Student: The target is a DUF4248 domain-containing protein from Parabacteroides: MENSFNQNRVWGWGELALQYFPNISQKSATMQLLKWVRVSDKLVDQLEASGWHPRKKFLTPRQKDYIVHHLGEP

The starting binder is an antibody Fv, numbered sequentially along each chain: VH: QVQLVQSGAEVKKPGASVKVSCKASGYDSSKYDMHWVRQAPGQGLEWMGYIDSDDDKAKYAQNFQDRVTMTRDTSISTAYMELSRLRSDDTAVYYCARGLDDTDTGELDYWGQGTTVTVSS VL: DIVMSQSPSSLSASVGDRVTITCKSSQSDDPSNPGNFFIAWYQQKPGKSPKLLIYWIRYRDSGVPDRFSGSGSGTDFTLTISSLQPEDFATYYCQQGDGTFTFGQGTKLEIK

Folding the sequences together gives this model.
Amino acid sequence: MENSFNQNRVWGWGELALQYFPNISQKSATMQLLKWVRVSDKLVDQLEASGWHPRKKFLTPRQKDYIVHHLGEP
Amino acid sequence: QVQLVQSGAEVKKPGASVKVSCKASGYDSSKYDMHWVRQAPGQGLEWMGYIDSDDDKAKYAQNFQDRVTMTRDTSISTAYMELSRLRSDDTAVYYCARGLDDTDTGELDYWGQGTTVTVSS
Amino acid sequence: DIVMSQSPSSLSASVGDRVTITCKSSQSDDPSNPGNFFIAWYQQKPGKSPKLLIYWIRYRDSGVPDRFSGSGSGTDFTLTISSLQPEDFATYYCQQGDGTFTFGQGTKLEIK
């Protein structure tokens, strides 16, 4: 289970958010992950430079790795 | 393509009720919130409330809490807003507007054409 | 509820001008609860529905021209039109959407 979040594949935003916030609804988890990402101007800048925007439903492997690097493993 | 088509204009007397419909097409309406916003003549936008896509429960602005009911019928992709005990200052254009589902950043990305409700004696 | 205060309430400008509209939230800055403000901007032309321009403070909606930009932090947010075009004469609204939803009172942008 824990090893699955390190897979080099496309990740859903909601899929990743539920790893960080597993005990709430997916809608709530997606909003909470956006709030955590917003805290770090550096993370937002890295994500934007790689083509991300907050309405993206899917993350490239690189975008997922940026998030996990900055926030820590869920 | 996303479309929100609202019911036609209404003329009502004070004390009556009005029910405005909003039919969604071009997307899975069961996965998105639906908001209602009104605009009195020459005035700004006033948020009235929304119905939540996750649990179909409505949340209302405090000013409308005791007079408004928001519902939806997902089988026909249609949302409804009913405002009761109408007063002349309820004269406005009423809009439905789509909220986002799982990456909700609080914006209303598609709007209906508006429904004019006129309340006069 | 959060109050969103726009300024100015109206603005006269010429084609080609840089225009800035501001919006202030009544909710205080709280570094321990960042991202609590999901801020959007809308354009409304007479007789038309509002059109989304900017979401999450600074991201343009699809098809919105590059001359529109958003910025801000804490309680202070701005919409900027870098070079005003004839089709930009409209009323502009800011909106906060985190739990409850509130609009600013609007800024009418008129030709000088």

What is the site like?

Tutor: It spans helices and a loop, and is rich in positive charge from target K27, K35, R38, R55 and K57. Target M31, L34, W52 and P54 offer nonpolar surface. Every structure and binding outcome here is computed rather than measured.

Student: How does light-chain F38P fare against the starting design?

Tutor: About equally, by prediction. In CDR-L1, phenylalanine rests against target M31 and K35, while proline only grazes target R38. Some contacts elsewhere also disappear, so the contacts don't explain the tie. The starting design stays.

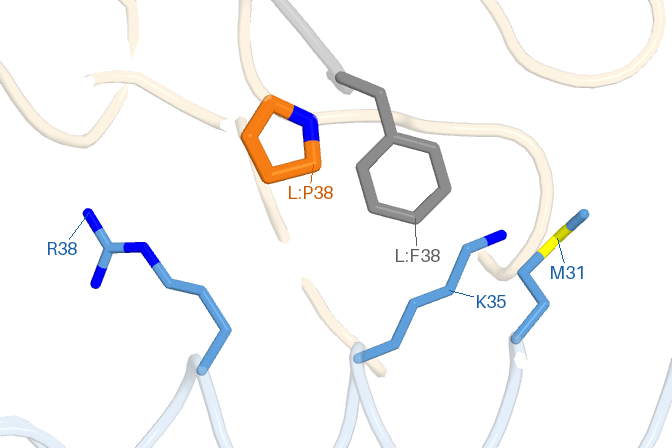
Light-chain F38P near target M31, K35 and R38, with the old side chain gray, the new one orange and target residues blue. These views use one predicted model apiece and draw its polar contacts as dashes; the text counts only contacts that most of the models share.

Student: Suppose someone swaps in light-chain F37V. Is that an upgrade?

Tutor: Yes, a predicted upgrade. This CDR-L1 phenylalanine has no lasting target contact, whereas valine lies against target K35 and R38, and light-chain F38 now reaches target L34. The smaller side chain probably lets the loop settle against the helix. This mutant becomes the best design so far.

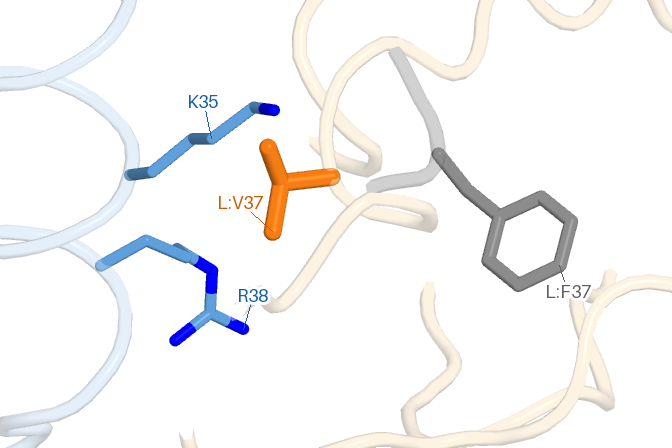
Light-chain F37V with target K35 and R38.

Student: Does light-chain I57L strengthen binding?

Tutor: No, predicted binding gets weaker. Either CDR-L2 side chain just brushes target R38, but neighboring light-chain W56 loses contact with target R38 and W52. Isoleucine's branching may help position that tryptophan.

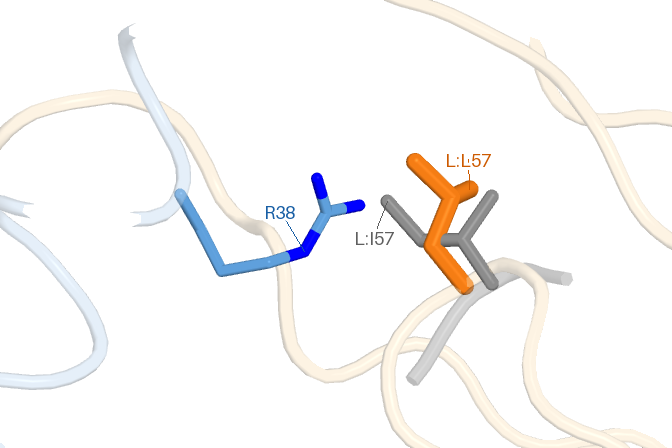
Light-chain I57L beside target R38.

Student: Is binding lost with light-chain D61G?

Tutor: Yes, it is predicted to decline. The CDR-L2 aspartate forms a salt bridge with target R55, which glycine cannot replace, and light-chain W56 again loses some packing. Both the missing charge and a looser backbone could contribute.

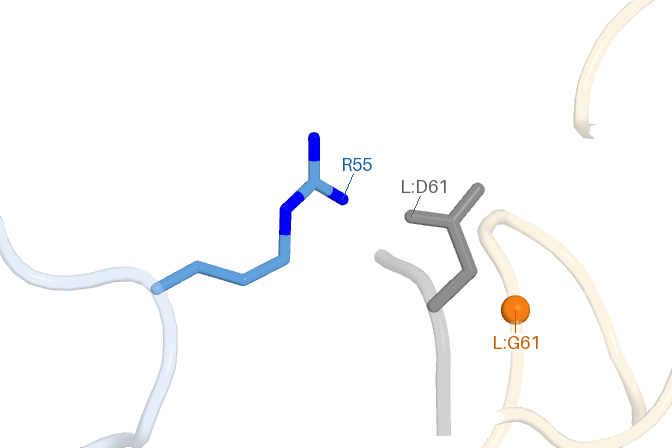
Light-chain D61G with target R55.

Student: How does light-chain N33Q compare with the best design so far?

Tutor: It fares worse in the predictions. The CDR-L1 asparagine hydrogen-bonds to target K35, while glutamine finds no stable partner. Its extra methylene probably puts the same amide out of position.

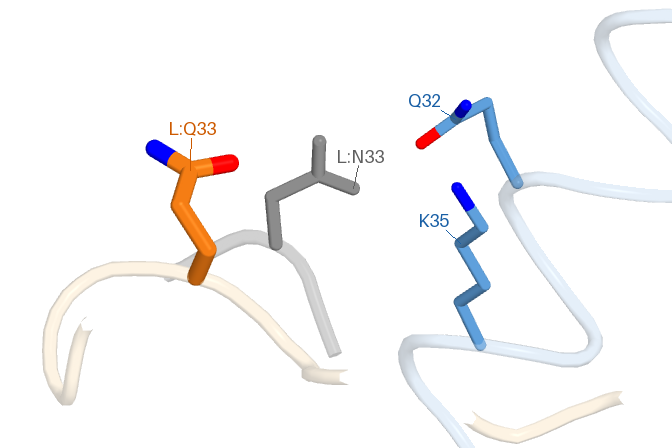
Light-chain N33Q with target Q32 and K35.

Student: Would heavy-chain D54R be an upgrade?

Tutor: No, a predicted downgrade. Both residues touch target K27 from CDR-H2, but arginine brings a positive charge next to that lysine. Repulsion is a likely cause, though light-chain W56 also loses contacts.

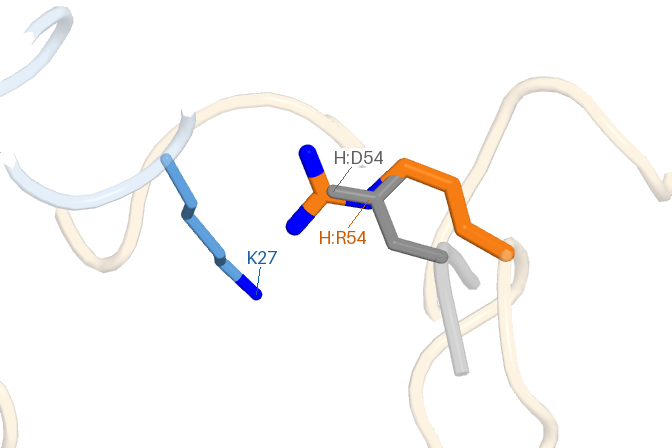
Heavy-chain D54R near target K27, with the old binder overlaid on the new pose.

Student: Does heavy-chain E107R make binding stronger?

Tutor: No, it is expected to weaken. The CDR-H3 glutamate makes a salt bridge with target R55, so reversing the charge plausibly turns attraction into repulsion. The mutant cannot be placed reliably on the target, leaving its contacts unknown.

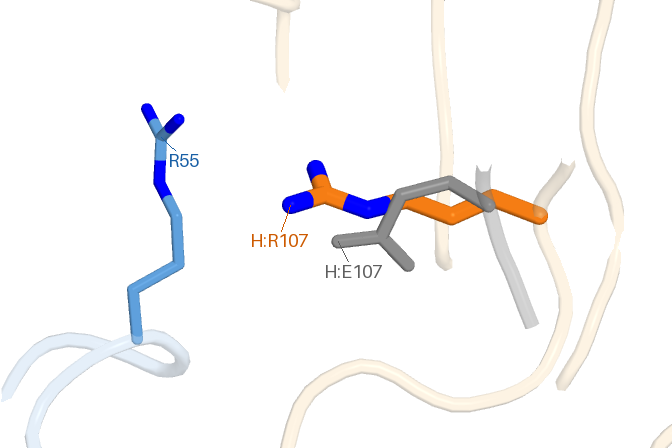
Heavy-chain E107R with target R55.

Student: Does light-chain Y55R cost any binding?

Tutor: Yes, predicted binding falls sharply. This framework tyrosine lies against target P54 and R55. The mutant's position is too uncertain to read contacts from, but trading an aromatic ring for a positive charge beside a target arginine probably harms both packing and electrostatics.

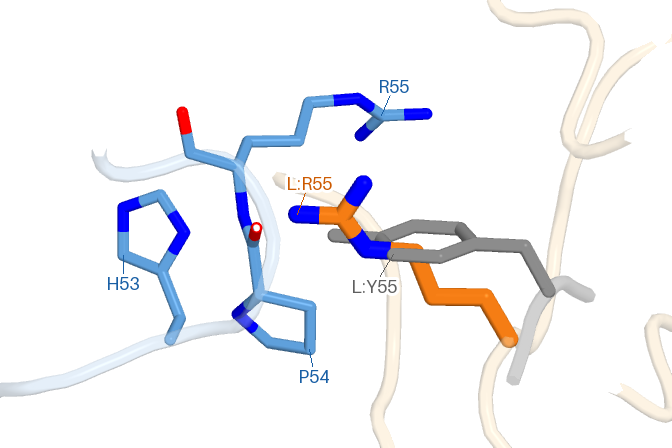
Light-chain Y55R with target H53, P54 and R55.

Student: How does the light-chain V37Q mutant fare?

Tutor: Worse, as modelled. Valine touches target K35 and R38, while glutamine keeps only the latter. Since phenylalanine also trails valine, this CDR-L1 spot seems to suit a compact nonpolar group against the hydrocarbon stems of those charged residues.

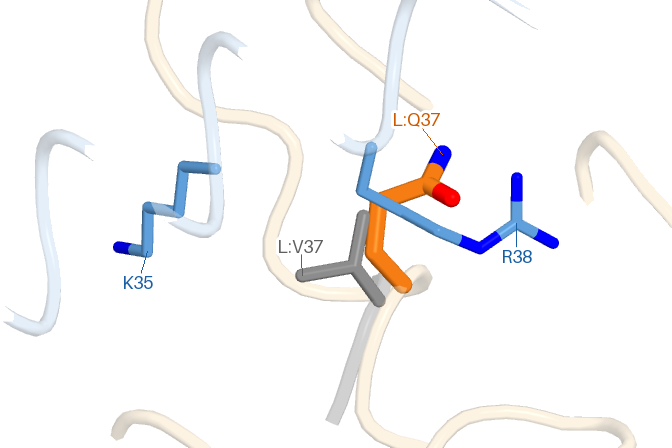
Light-chain V37Q with target K35 and R38.

Student: Suppose heavy-chain D52Y goes in. Is that an improvement?

Tutor: No, a computed step down. The CDR-H2 aspartate pairs with the charge of target K27, whereas the bulky, neutral tyrosine makes no consistent contact. Losing that salt bridge is the simplest explanation.

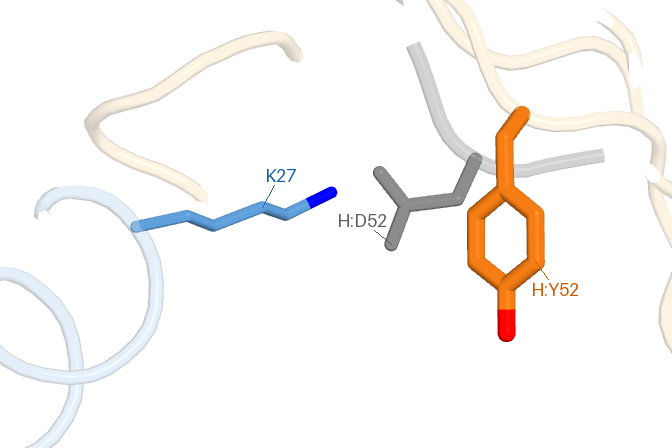
Heavy-chain D52Y with target K27.

Student: Does heavy-chain D102T strengthen binding?

Tutor: No, predicted binding stays about the same. In the best design so far, this CDR-H3 aspartate only skims target T30, and threonine skims target K27 and T30. Such light contact may leave little to gain or lose. Aspartate stays.

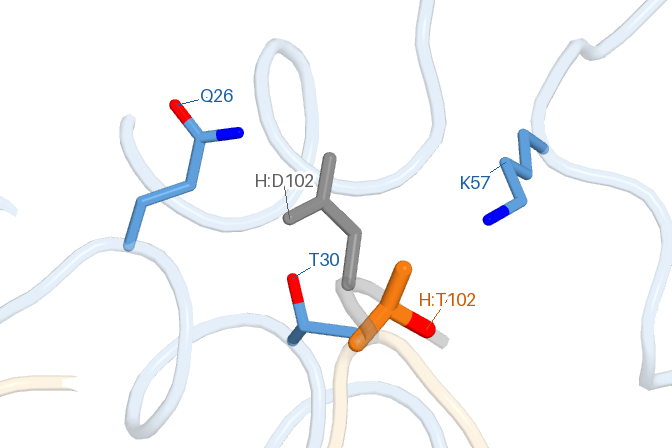
Heavy-chain D102T with target Q26, T30 and K57.

Student: Is binding lost with light-chain F38Y?

Tutor: Yes, modelled binding declines. Tyrosine keeps phenylalanine's contacts with target M31, L34 and K35 and adds a hydrogen bond to the target M31 backbone. However, light-chain Y55 loses target P54, and light-chain W56 loses target R38 and W52. Accommodating the hydroxyl may cost more than its bond repays.

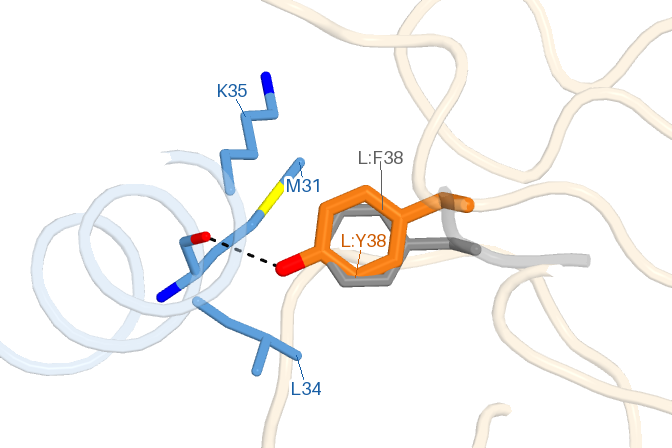
Light-chain F38Y with target M31, L34 and K35.

Student: How does light-chain Y55N compare with the best design so far?

Tutor: It is predicted to fare worse. Tyrosine covers target P54 and R55, while asparagine hardly reaches the arginine. Even without an added positive charge, removing the broad ring appears costly.

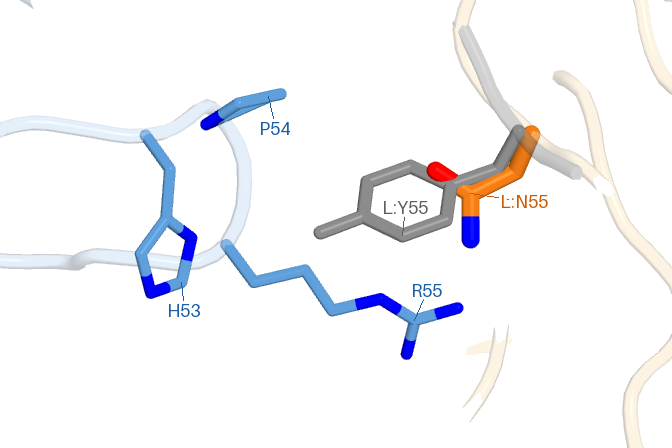
Light-chain Y55N with target H53, P54 and R55.

Student: Would swapping in light-chain Y59T be an upgrade?

Tutor: Yes, by prediction. The CDR-L2 tyrosine hydrogen-bonds to target E48 and touches target E48, H53 and P54, of which threonine keeps only the proline. Light-chain N33 and P34 also let go of target K35. In exchange, light-chain W56 reaches target V44, and light-chain I57 and R58 meet target R38. A smaller residue may let the whole loop seat better. This mutation joins light-chain F37V in the best design so far.

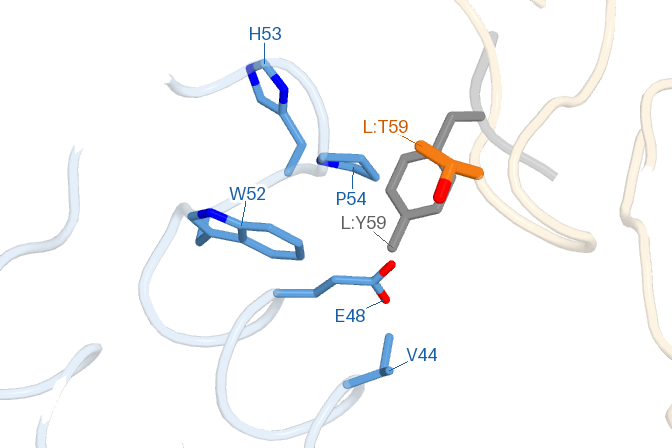
Light-chain Y59T with target V44, E48, W52, H53 and P54.

Student: Does light-chain I57D tighten binding?

Tutor: No, computed binding weakens. Isoleucine now rests against target R38, and aspartate scarcely touches it despite the opposite charge. Light-chain W56 gains a hydrogen bond to the target L34 backbone, but light-chain R58 loses its salt bridges to target D45 and E48. As with leucine, the mutation seems to unsettle its neighbors.

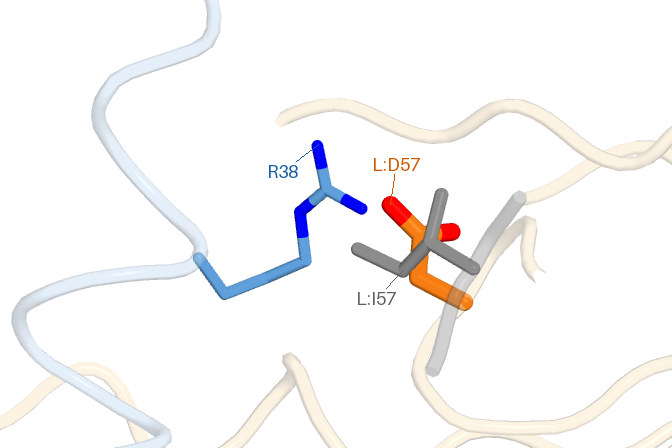
Light-chain I57D beside target R38.

Student: Is any binding lost with light-chain Y55D?

Tutor: Yes, it is expected to decline. Aspartate gains a salt bridge to target R55 but gives up the ring's packing against target P54 and R55. Heavy-chain D102 also loses a salt bridge it now makes with target K57. Positive, neutral and negative replacements all trail tyrosine, suggesting that its shape matters most.

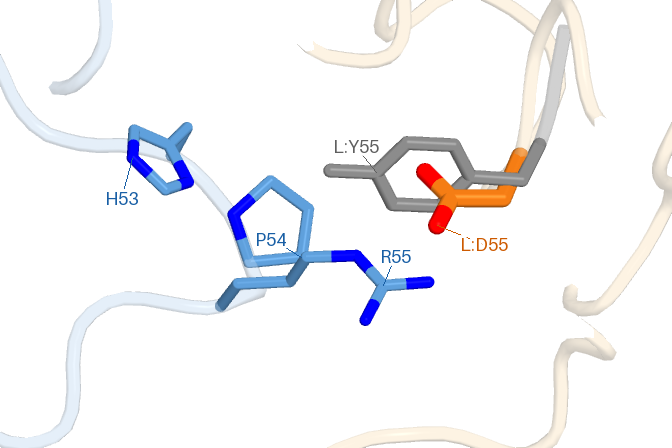
Light-chain Y55D with target H53, P54 and R55.

Student: How does heavy-chain L100G fare?

Tutor: Better, in the predictions. Leucine only brushes target R55, and glycine has no regular contact. Further along CDR-H3, though, heavy-chain D102 gains a hydrogen bond to target Q26 and a backbone hydrogen bond to target T30, while heavy-chain T103 meets target W13. Glycine probably gives the loop room or freedom to fit. The mutation is carried forward.

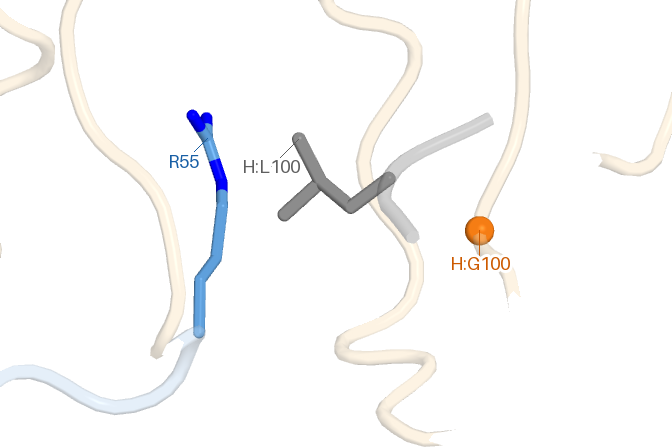
Heavy-chain L100G with target R55.

Student: Suppose someone tries light-chain W56F. Is that an upgrade?

Tutor: No, a predicted downgrade. This CDR-L2 tryptophan nestles among target L34, V37, R38, V44, W52 and P54. Phenylalanine adds a backbone hydrogen bond to target R38 but no longer reaches target V37 or V44. The smaller ring probably underfills this largely nonpolar pocket.

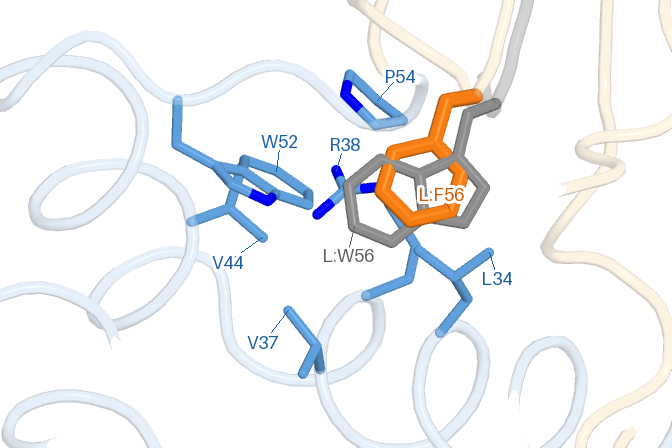
Light-chain W56F with target L34, V37, R38, V44, W52 and P54.

Student: Which design is best overall?

Tutor: The one combining light-chain F37V/Y59T with heavy-chain L100G. It is predicted to bind far better than the start, and its interface is modelled with confidence: VH: QVQLVQSGAEVKKPGASVKVSCKASGYDSSKYDMHWVRQAPGQGLEWMGYIDSDDDKAKYAQNFQDRVTMTRDTSISTAYMELSRLRSDDTAVYYCARGGDDTDTGELDYWGQGTTVTVSS VL: DIVMSQSPSSLSASVGDRVTITCKSSQSDDPSNPGNVFIAWYQQKPGKSPKLLIYWIRTRDSGVPDRFSGSGSGTDFTLTISSLQPEDFATYYCQQGDGTFTFGQGTKLEIK

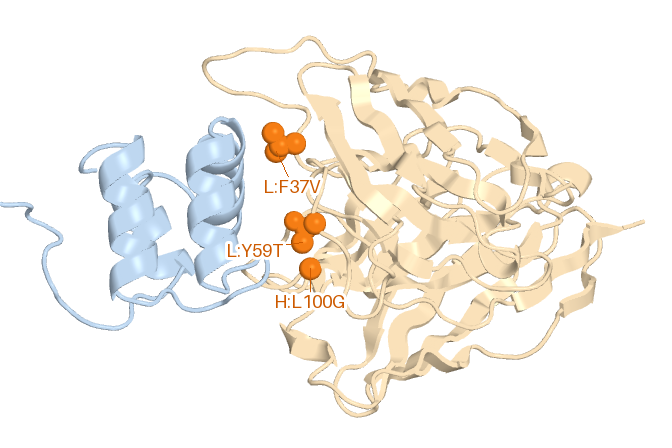
The whole final complex, with the target pale blue, the binder pale orange and the side chains that differ from the start as orange spheres.

Student: What does this target want from a binder?

Tutor: The predictions favor acidic side chains facing its positive charges: heavy-chain D52 and D54 near target K27, and heavy-chain E107 and light-chain D61 at target R55. Heavy-chain D33, D101 and D109 and light-chain D98 also form salt bridges, though no mutant tests them.

They also favor broad aromatic rings at light-chain Y55 and W56, with isoleucine at light-chain 57. Smaller residues do better at light-chain 37 (valine), light-chain 59 (threonine) and heavy-chain 100 (glycine), apparently by helping their loops fit.

They disfavor positive charges near target K27 or R55, replacing those two rings, lengthening light-chain N33 and adding a hydroxyl to light-chain F38. Here, a new hydrogen bond or salt bridge tends not to repay the packing given up for it.